The target was a DUF309 domain-containing protein: MPNEKHFNGRRHRPTMQASPLSTEEAELLEQGRMDFDNGRYWHAHEAWEDLWNSLKRRNAEMSEILLVQGLIQTAALLYNHQRKKSRGVANQWSKLTPKLAPWKIAWGFDIEQHVENISVYAEDVDLWQQTYENMKLPVANEVME

The starting minibinder was: DIDDFDTDTPEGRAEMRQHLLEFVERRLAQMPGMSPEEQAALVEYLKGYSNDELVDFIFDFFT

All structures and changes in binding described here were computed, and none was tested by experiment.

The first design made the binder swaps L20K, I58D and F59L. All three original residues lay against target W42, and F59 also met target H45, A76 and Y79. The model suggested far lower affinity than for the starting binder, which remained the reference for comparison. No reliable binding pose emerged, perhaps because charges had entered a hydrophobic cluster, although the swaps could not be judged separately.

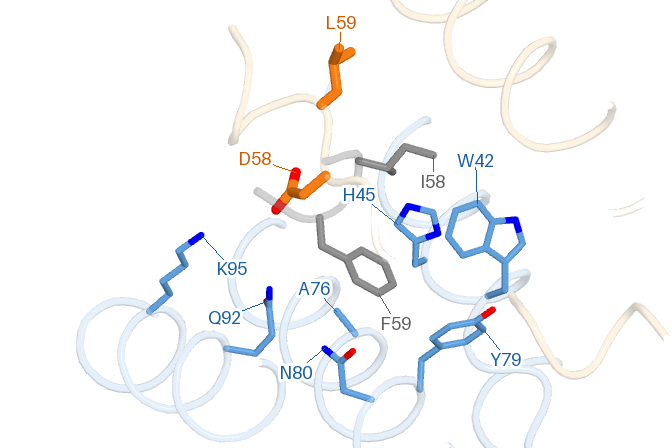
F59L and I58D overlaid on the earlier pose near target W42, H45 and Y79, with old side chains gray, new ones orange and target residues blue. Dashes in these pictures mark polar contacts in a single prediction; some don't hold up in repeat predictions, and the text doesn't count them.

Next came F23Y, Y45K and T63Q. Binder F23 had touched target W42, H45 and E46, binder Y45 had no stable partner, and binder T63 had met target E49, Q69 and I72. The variant was predicted to bind more avidly and became the reference. The Y23 hydroxyl hydrogen-bonded to target E49, while the longer Q63 exchanged that partner for target Q92. Either bond may have helped.

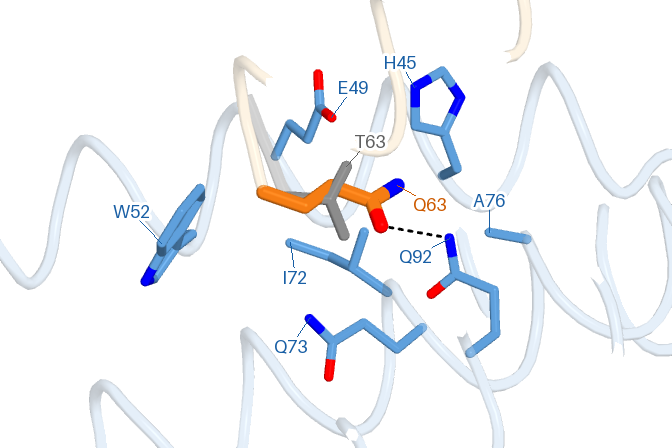
T63Q near target E49, I72 and Q92.

F59Q put an amide in place of the ring lying among target W42, H45, A76, Y79 and N80. Judged against the reference, its modeled hold was far looser. The binder could not be placed with confidence, suggesting that a flexible polar chain was a poor substitute in this largely aromatic pocket.

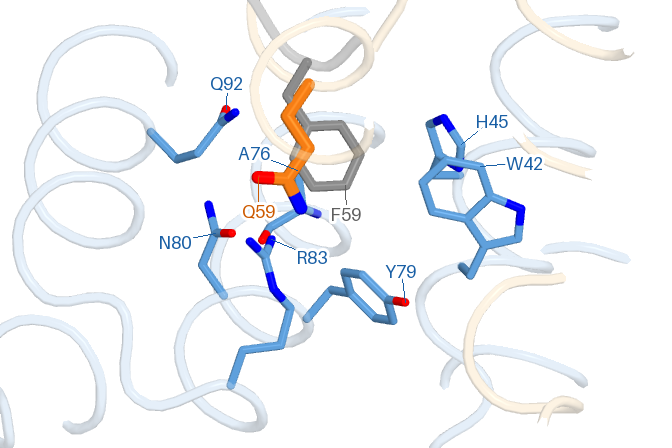
F59Q overlaid on the earlier pose, with target W42, H45, A76 and Y79.

R17K changed a residue in the binder's first helix that had no lasting contact with the target. The predicted outcome was a gain in binding, and the swap was kept. The lysine had no such contact either, so the interface offered no explanation.

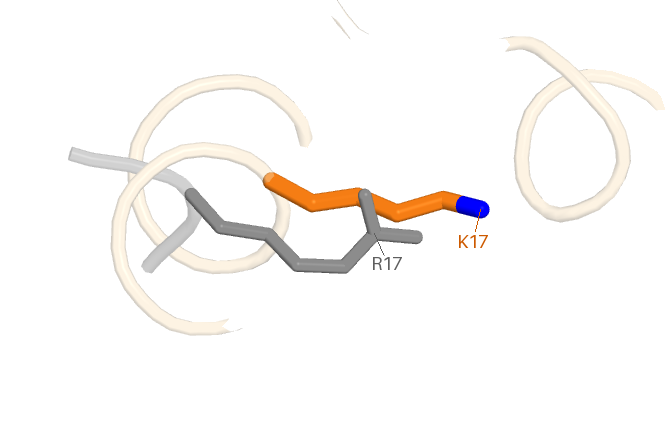
R17K, with no target residue close enough to be drawn.

L20A, R26K and D60S were tried together. Binder L20 had rested on target W42, R26 had grazed target E46, and D60 had formed a salt bridge with target K95. The model put affinity far below that of the reference. K26 paired with target D50, but A20 and S60 lacked steady partners, and those losses probably outweighed the new bridge.

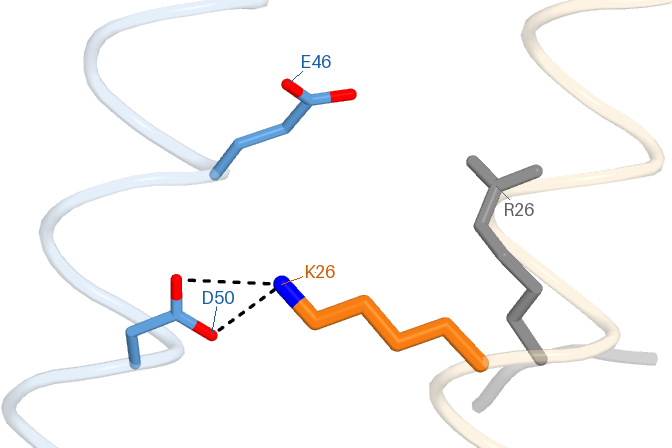
R26K beside target E46 and D50.

Another design combined V55Y, D56S and Q63Y. Binder V55 had contacted target Y79 and R83, D56 had brushed target N80, and Q63 had met target Q69, I72 and Q92. This variant was expected to bind less avidly than the reference. Both tyrosines found additional partners, but binder Y23 lost its packing against target E46, and binder F59 against target N80. The added bulk may have disturbed the existing fit.

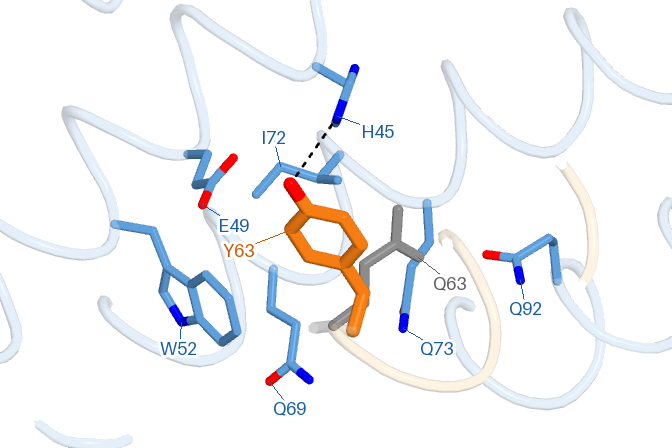
Q63Y among target H45, E49, W52 and I72.

R27G removed a side chain that lay along target E49 and formed a salt bridge with it. Against the reference, the computed hold was much looser. Glycine made no stable contact, the pose shifted, and the binder's N-terminus lost contacts with target W42 and H43. The missing charge pair was a likely cause, and glycine may also have destabilized the first helix.

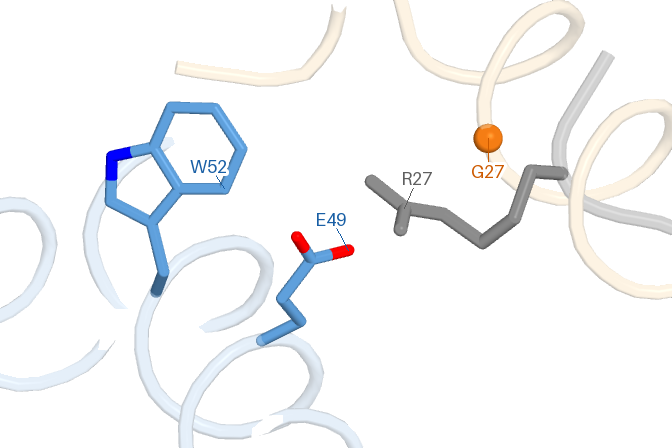
R27G near target E49 and W52.

I2V and F59T altered an N-terminal residue touching target W42 and the ring seated between target W42 and Y79. The predicted result was a large loss of binding. V2 now met target Y79, while T59 made only a backbone hydrogen bond to target Q92. Threonine was probably too small for the pocket, though its effect was not isolated.

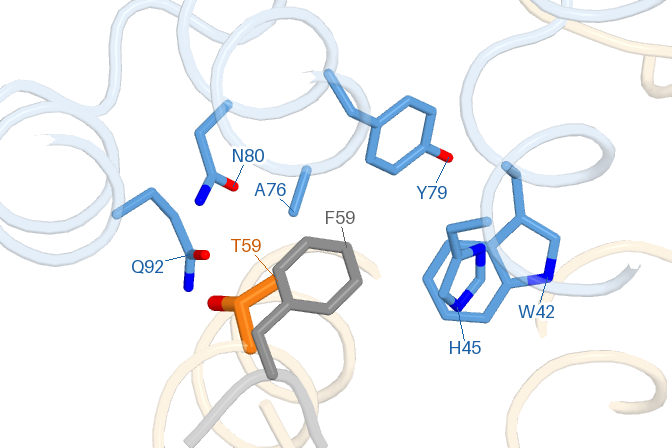
F59T with target W42, Y79 and Q92.

M16L, Y23H and D60Q followed. In the reference, binder M16 grazed target Y79, Y23 engaged target W42, H45, E46 and E49, and D60 paired with target K95. The model indicated lower affinity than before. H23 still hydrogen-bonded to target E49 but lost target H45, and neither L16 nor Q60 held a contact. The smaller ring or the lost salt bridge could have been responsible.

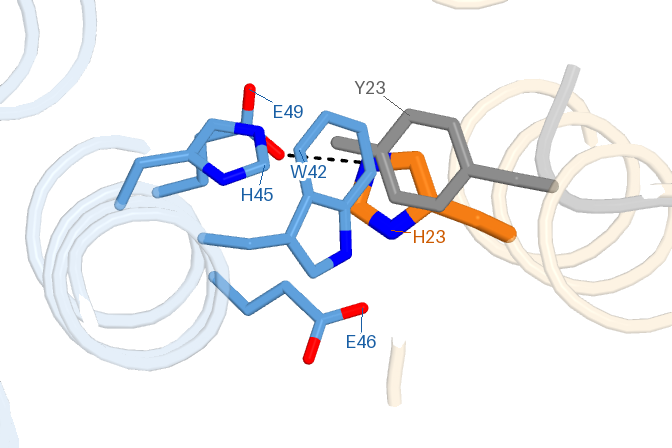
Y23H beside target W42, H45, E46 and E49.

V55G removed a third-helix side chain that sat against target Y79 and R83. The variant was predicted to bind far less avidly than the reference. G55 had no steady partner, and nearby binder F59 lost contact with target N80. Valine probably supplied useful nonpolar surface at the pocket's edge, and glycine may also have loosened the helix.

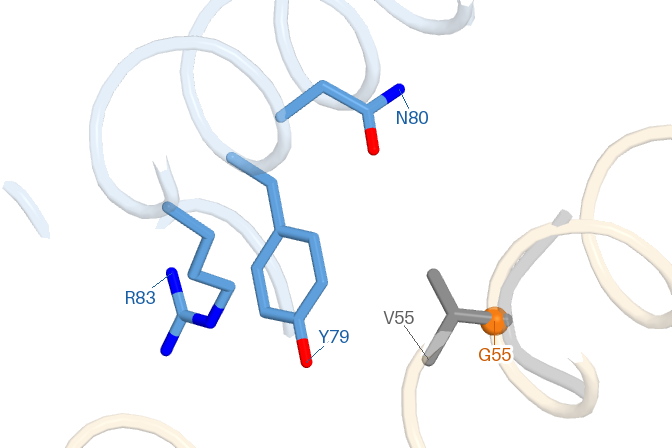
V55G near target Y79, N80 and R83.

D1P and F59G replaced a residue hydrogen-bonded to target H43 and the ring in the pocket beside target W42. The modeled grip was far weaker than that of the reference. Proline made no lasting contact, and G59 offered only a backbone hydrogen bond to target K95. New contacts with target W42 elsewhere apparently could not make up for an emptied pocket.

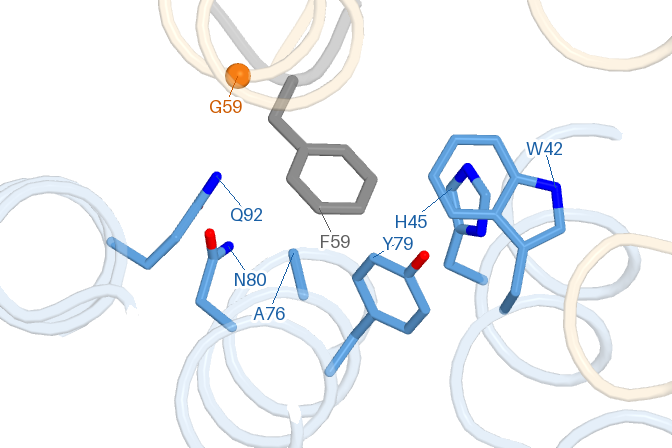
F59G with target W42, H45, A76 and Y79.

M16Y was paired with F59L. Binder M16 had only skimmed target Y79, whereas F59 had fitted closely against it and the rest of the pocket. The computed outcome was a loss of binding. Y16 gained a hydrogen bond to target Y79, but L59 made only glancing contacts, suggesting that leucine could not reproduce the broad face of the ring.

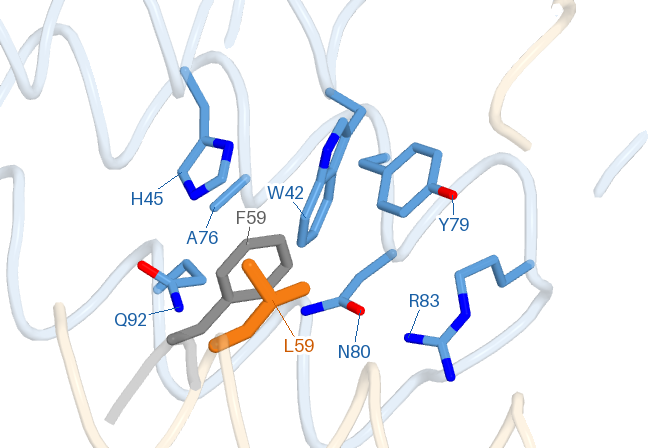
F59L among target W42, A76, Y79 and N80.

The next design carried D52P, D56E and F59H, all in the third helix. Binder D52 had formed salt bridges with target R83 and K85, D56 had brushed target N80, and F59 had filled the pocket. The model suggested much lower affinity and gave no dependable pose. Lost charge pairs, proline's backbone constraints and a more polar ring were all plausible causes.

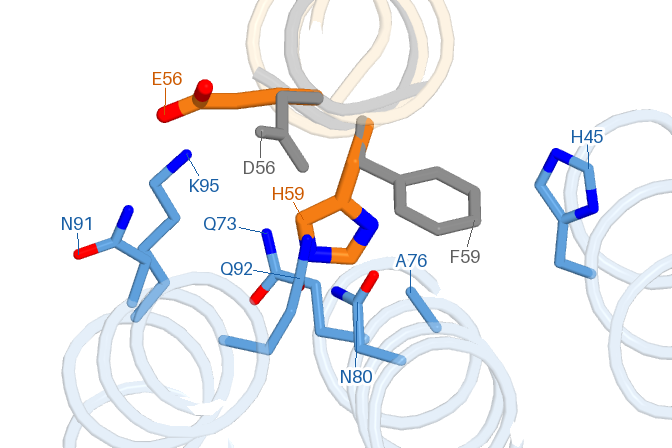
F59H and D56E overlaid on the earlier pose, near target H45, A76, N80 and K95.

D3N and R27H changed a loop residue in faint contact with target H43 and Y79, and the arginine paired with target E49. The variant was expected to bind less avidly than the reference. N3 settled against target R40 and H43, but H27 scarcely reached target E49. As with R27G, losing the salt bridge was the likely cost.

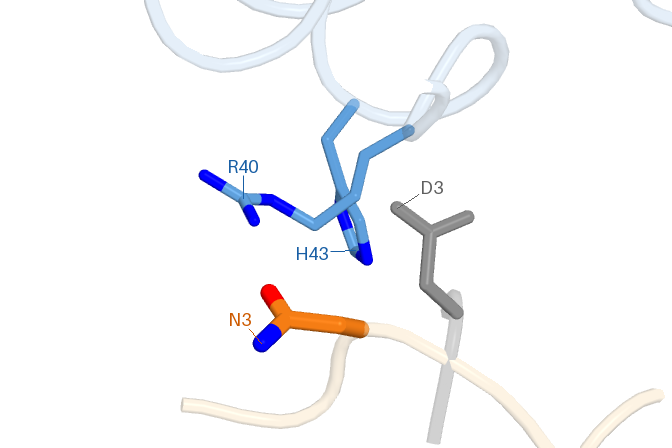
D3N near target R40 and H43, with the old binder overlaid on the new pose.

D3Y placed an aromatic ring at the same loop position, where aspartate had only skirted target H43 and Y79. Its predicted hold was firmer, and it became the reference. Y3 lay against target R40, W42, H43 and Y79, and hydrogen-bonded to target Q82 and the backbone of target Y41 and W42. Tyrosine seemed to suit this site by combining a broad surface with hydrogen bonding.

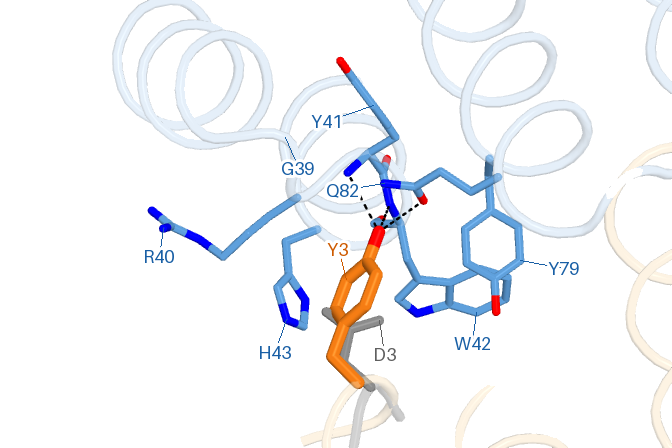
D3Y among target R40, Y41, W42, H43, Y79 and Q82.

F59L was then made alone, replacing the ring that touched target W42, H45, A76, Y79 and N80. The modeled outcome was a large loss of binding. Of those partners leucine kept only W42, adding a backbone hydrogen bond to target Q92, and binder Y3 lost its bonds to the target backbone. Hydrophobicity alone thus appeared insufficient, and the ring may also have helped to seat the N-terminal loop.

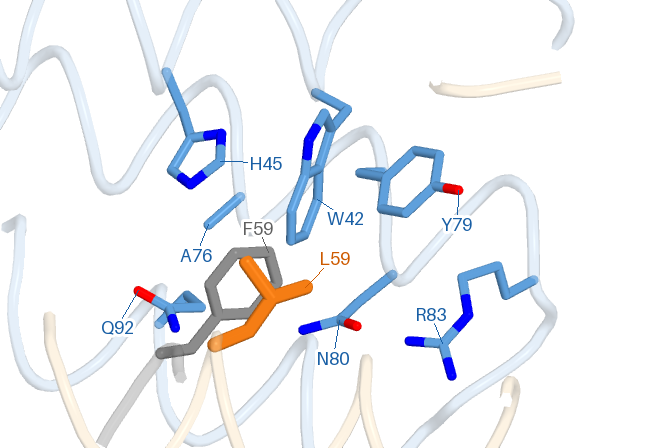
F59L with target W42, H45, Y79 and Q92.

E25R and P36L changed residues in the binder's first and second helices, neither in steady contact with the target. The model suggested higher affinity, and both swaps were carried forward. The new side chains also lacked stable partners, although binder D52 regained packing against target K85. An indirect effect on helix stability or charge was possible, but the contacts did not establish a cause.

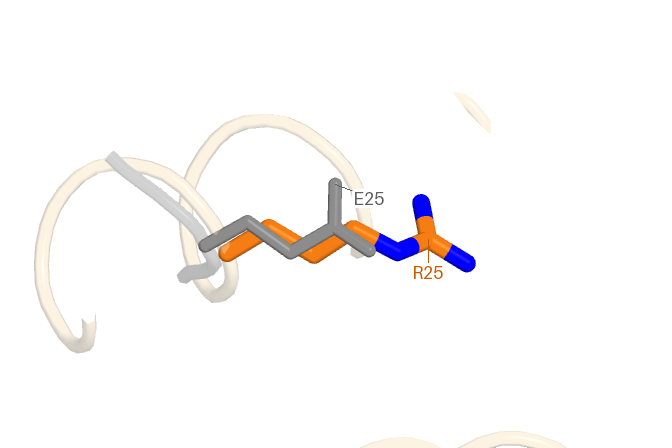
E25R, with no target residue near enough to be shown.

Y3E, D8S and H19E were introduced together. Binder Y3 had occupied the site around target W42, H43, Y79 and Q82, D8 had no regular partner, and H19 had grazed target W42. The variant was predicted to bind far less avidly than the reference. E3 kept the bonds to the target backbone and its contacts with target R40 and W42, but lost target H43, Y79 and Q82, while S8 and E19 held no contacts. Removal of the ring was the likeliest cause, though it was not tested alone.

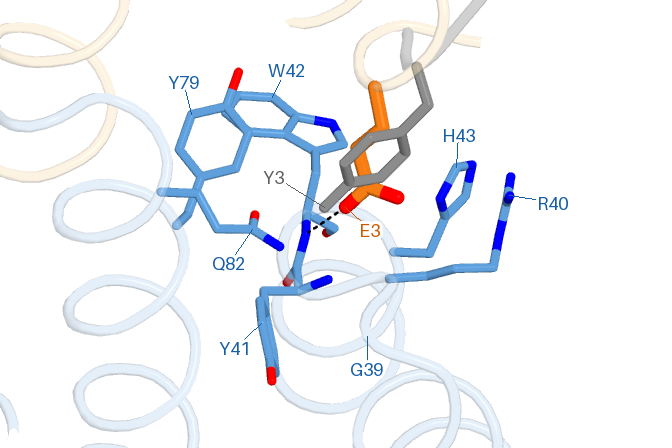
Y3E near target R40, W42, H43, Y79 and Q82.

The best design overall carried D3Y, R17K, F23Y, E25R, P36L, Y45K and T63Q. It had a confidently modeled interface and was predicted to bind far better than the starting binder. Its sequence was: DIYDFDTDTPEGRAEMKQHLLEYVRRRLAQMPGMSLEEQAALVEKLKGYSNDELVDFIFDFFQ

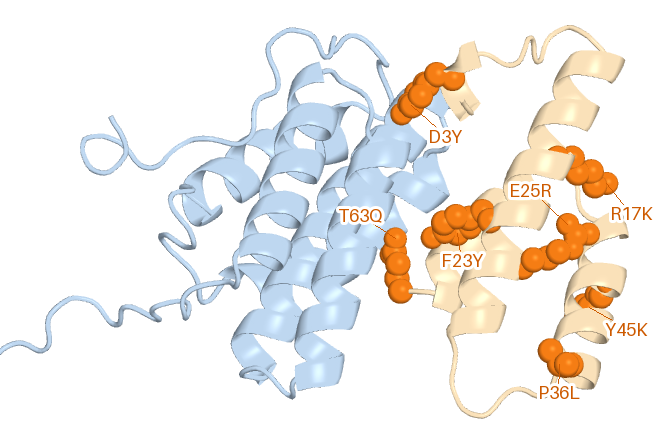
The final complex, with the target pale blue, the binder pale orange and side chains that differ from the start as orange spheres.

Taken together, the predictions favored aromatic and nonpolar side chains around target W42, H45 and Y79. The clearest preferences in the binder were phenylalanine at position 59, where every design with a replacement fared worse, tyrosine at 3, and valine over glycine at 55. Binder I2, L20, Y23 and I58 completed the cluster around target W42, although they were varied only alongside other swaps.

Around this core the predictions favored complementary polar groups, above all arginine at binder position 27 facing target E49. Combined swaps gave less direct support to binder D52 facing target R83 and K85, binder D60 facing target K95, and hydrogen bonds from binder Y23 and Q63. The models disfavored shrinking or charging the core residues, placing glycine at helical contact positions and giving up salt bridges, and extra contacts from bulkier side chains did not by themselves ensure tighter predicted binding.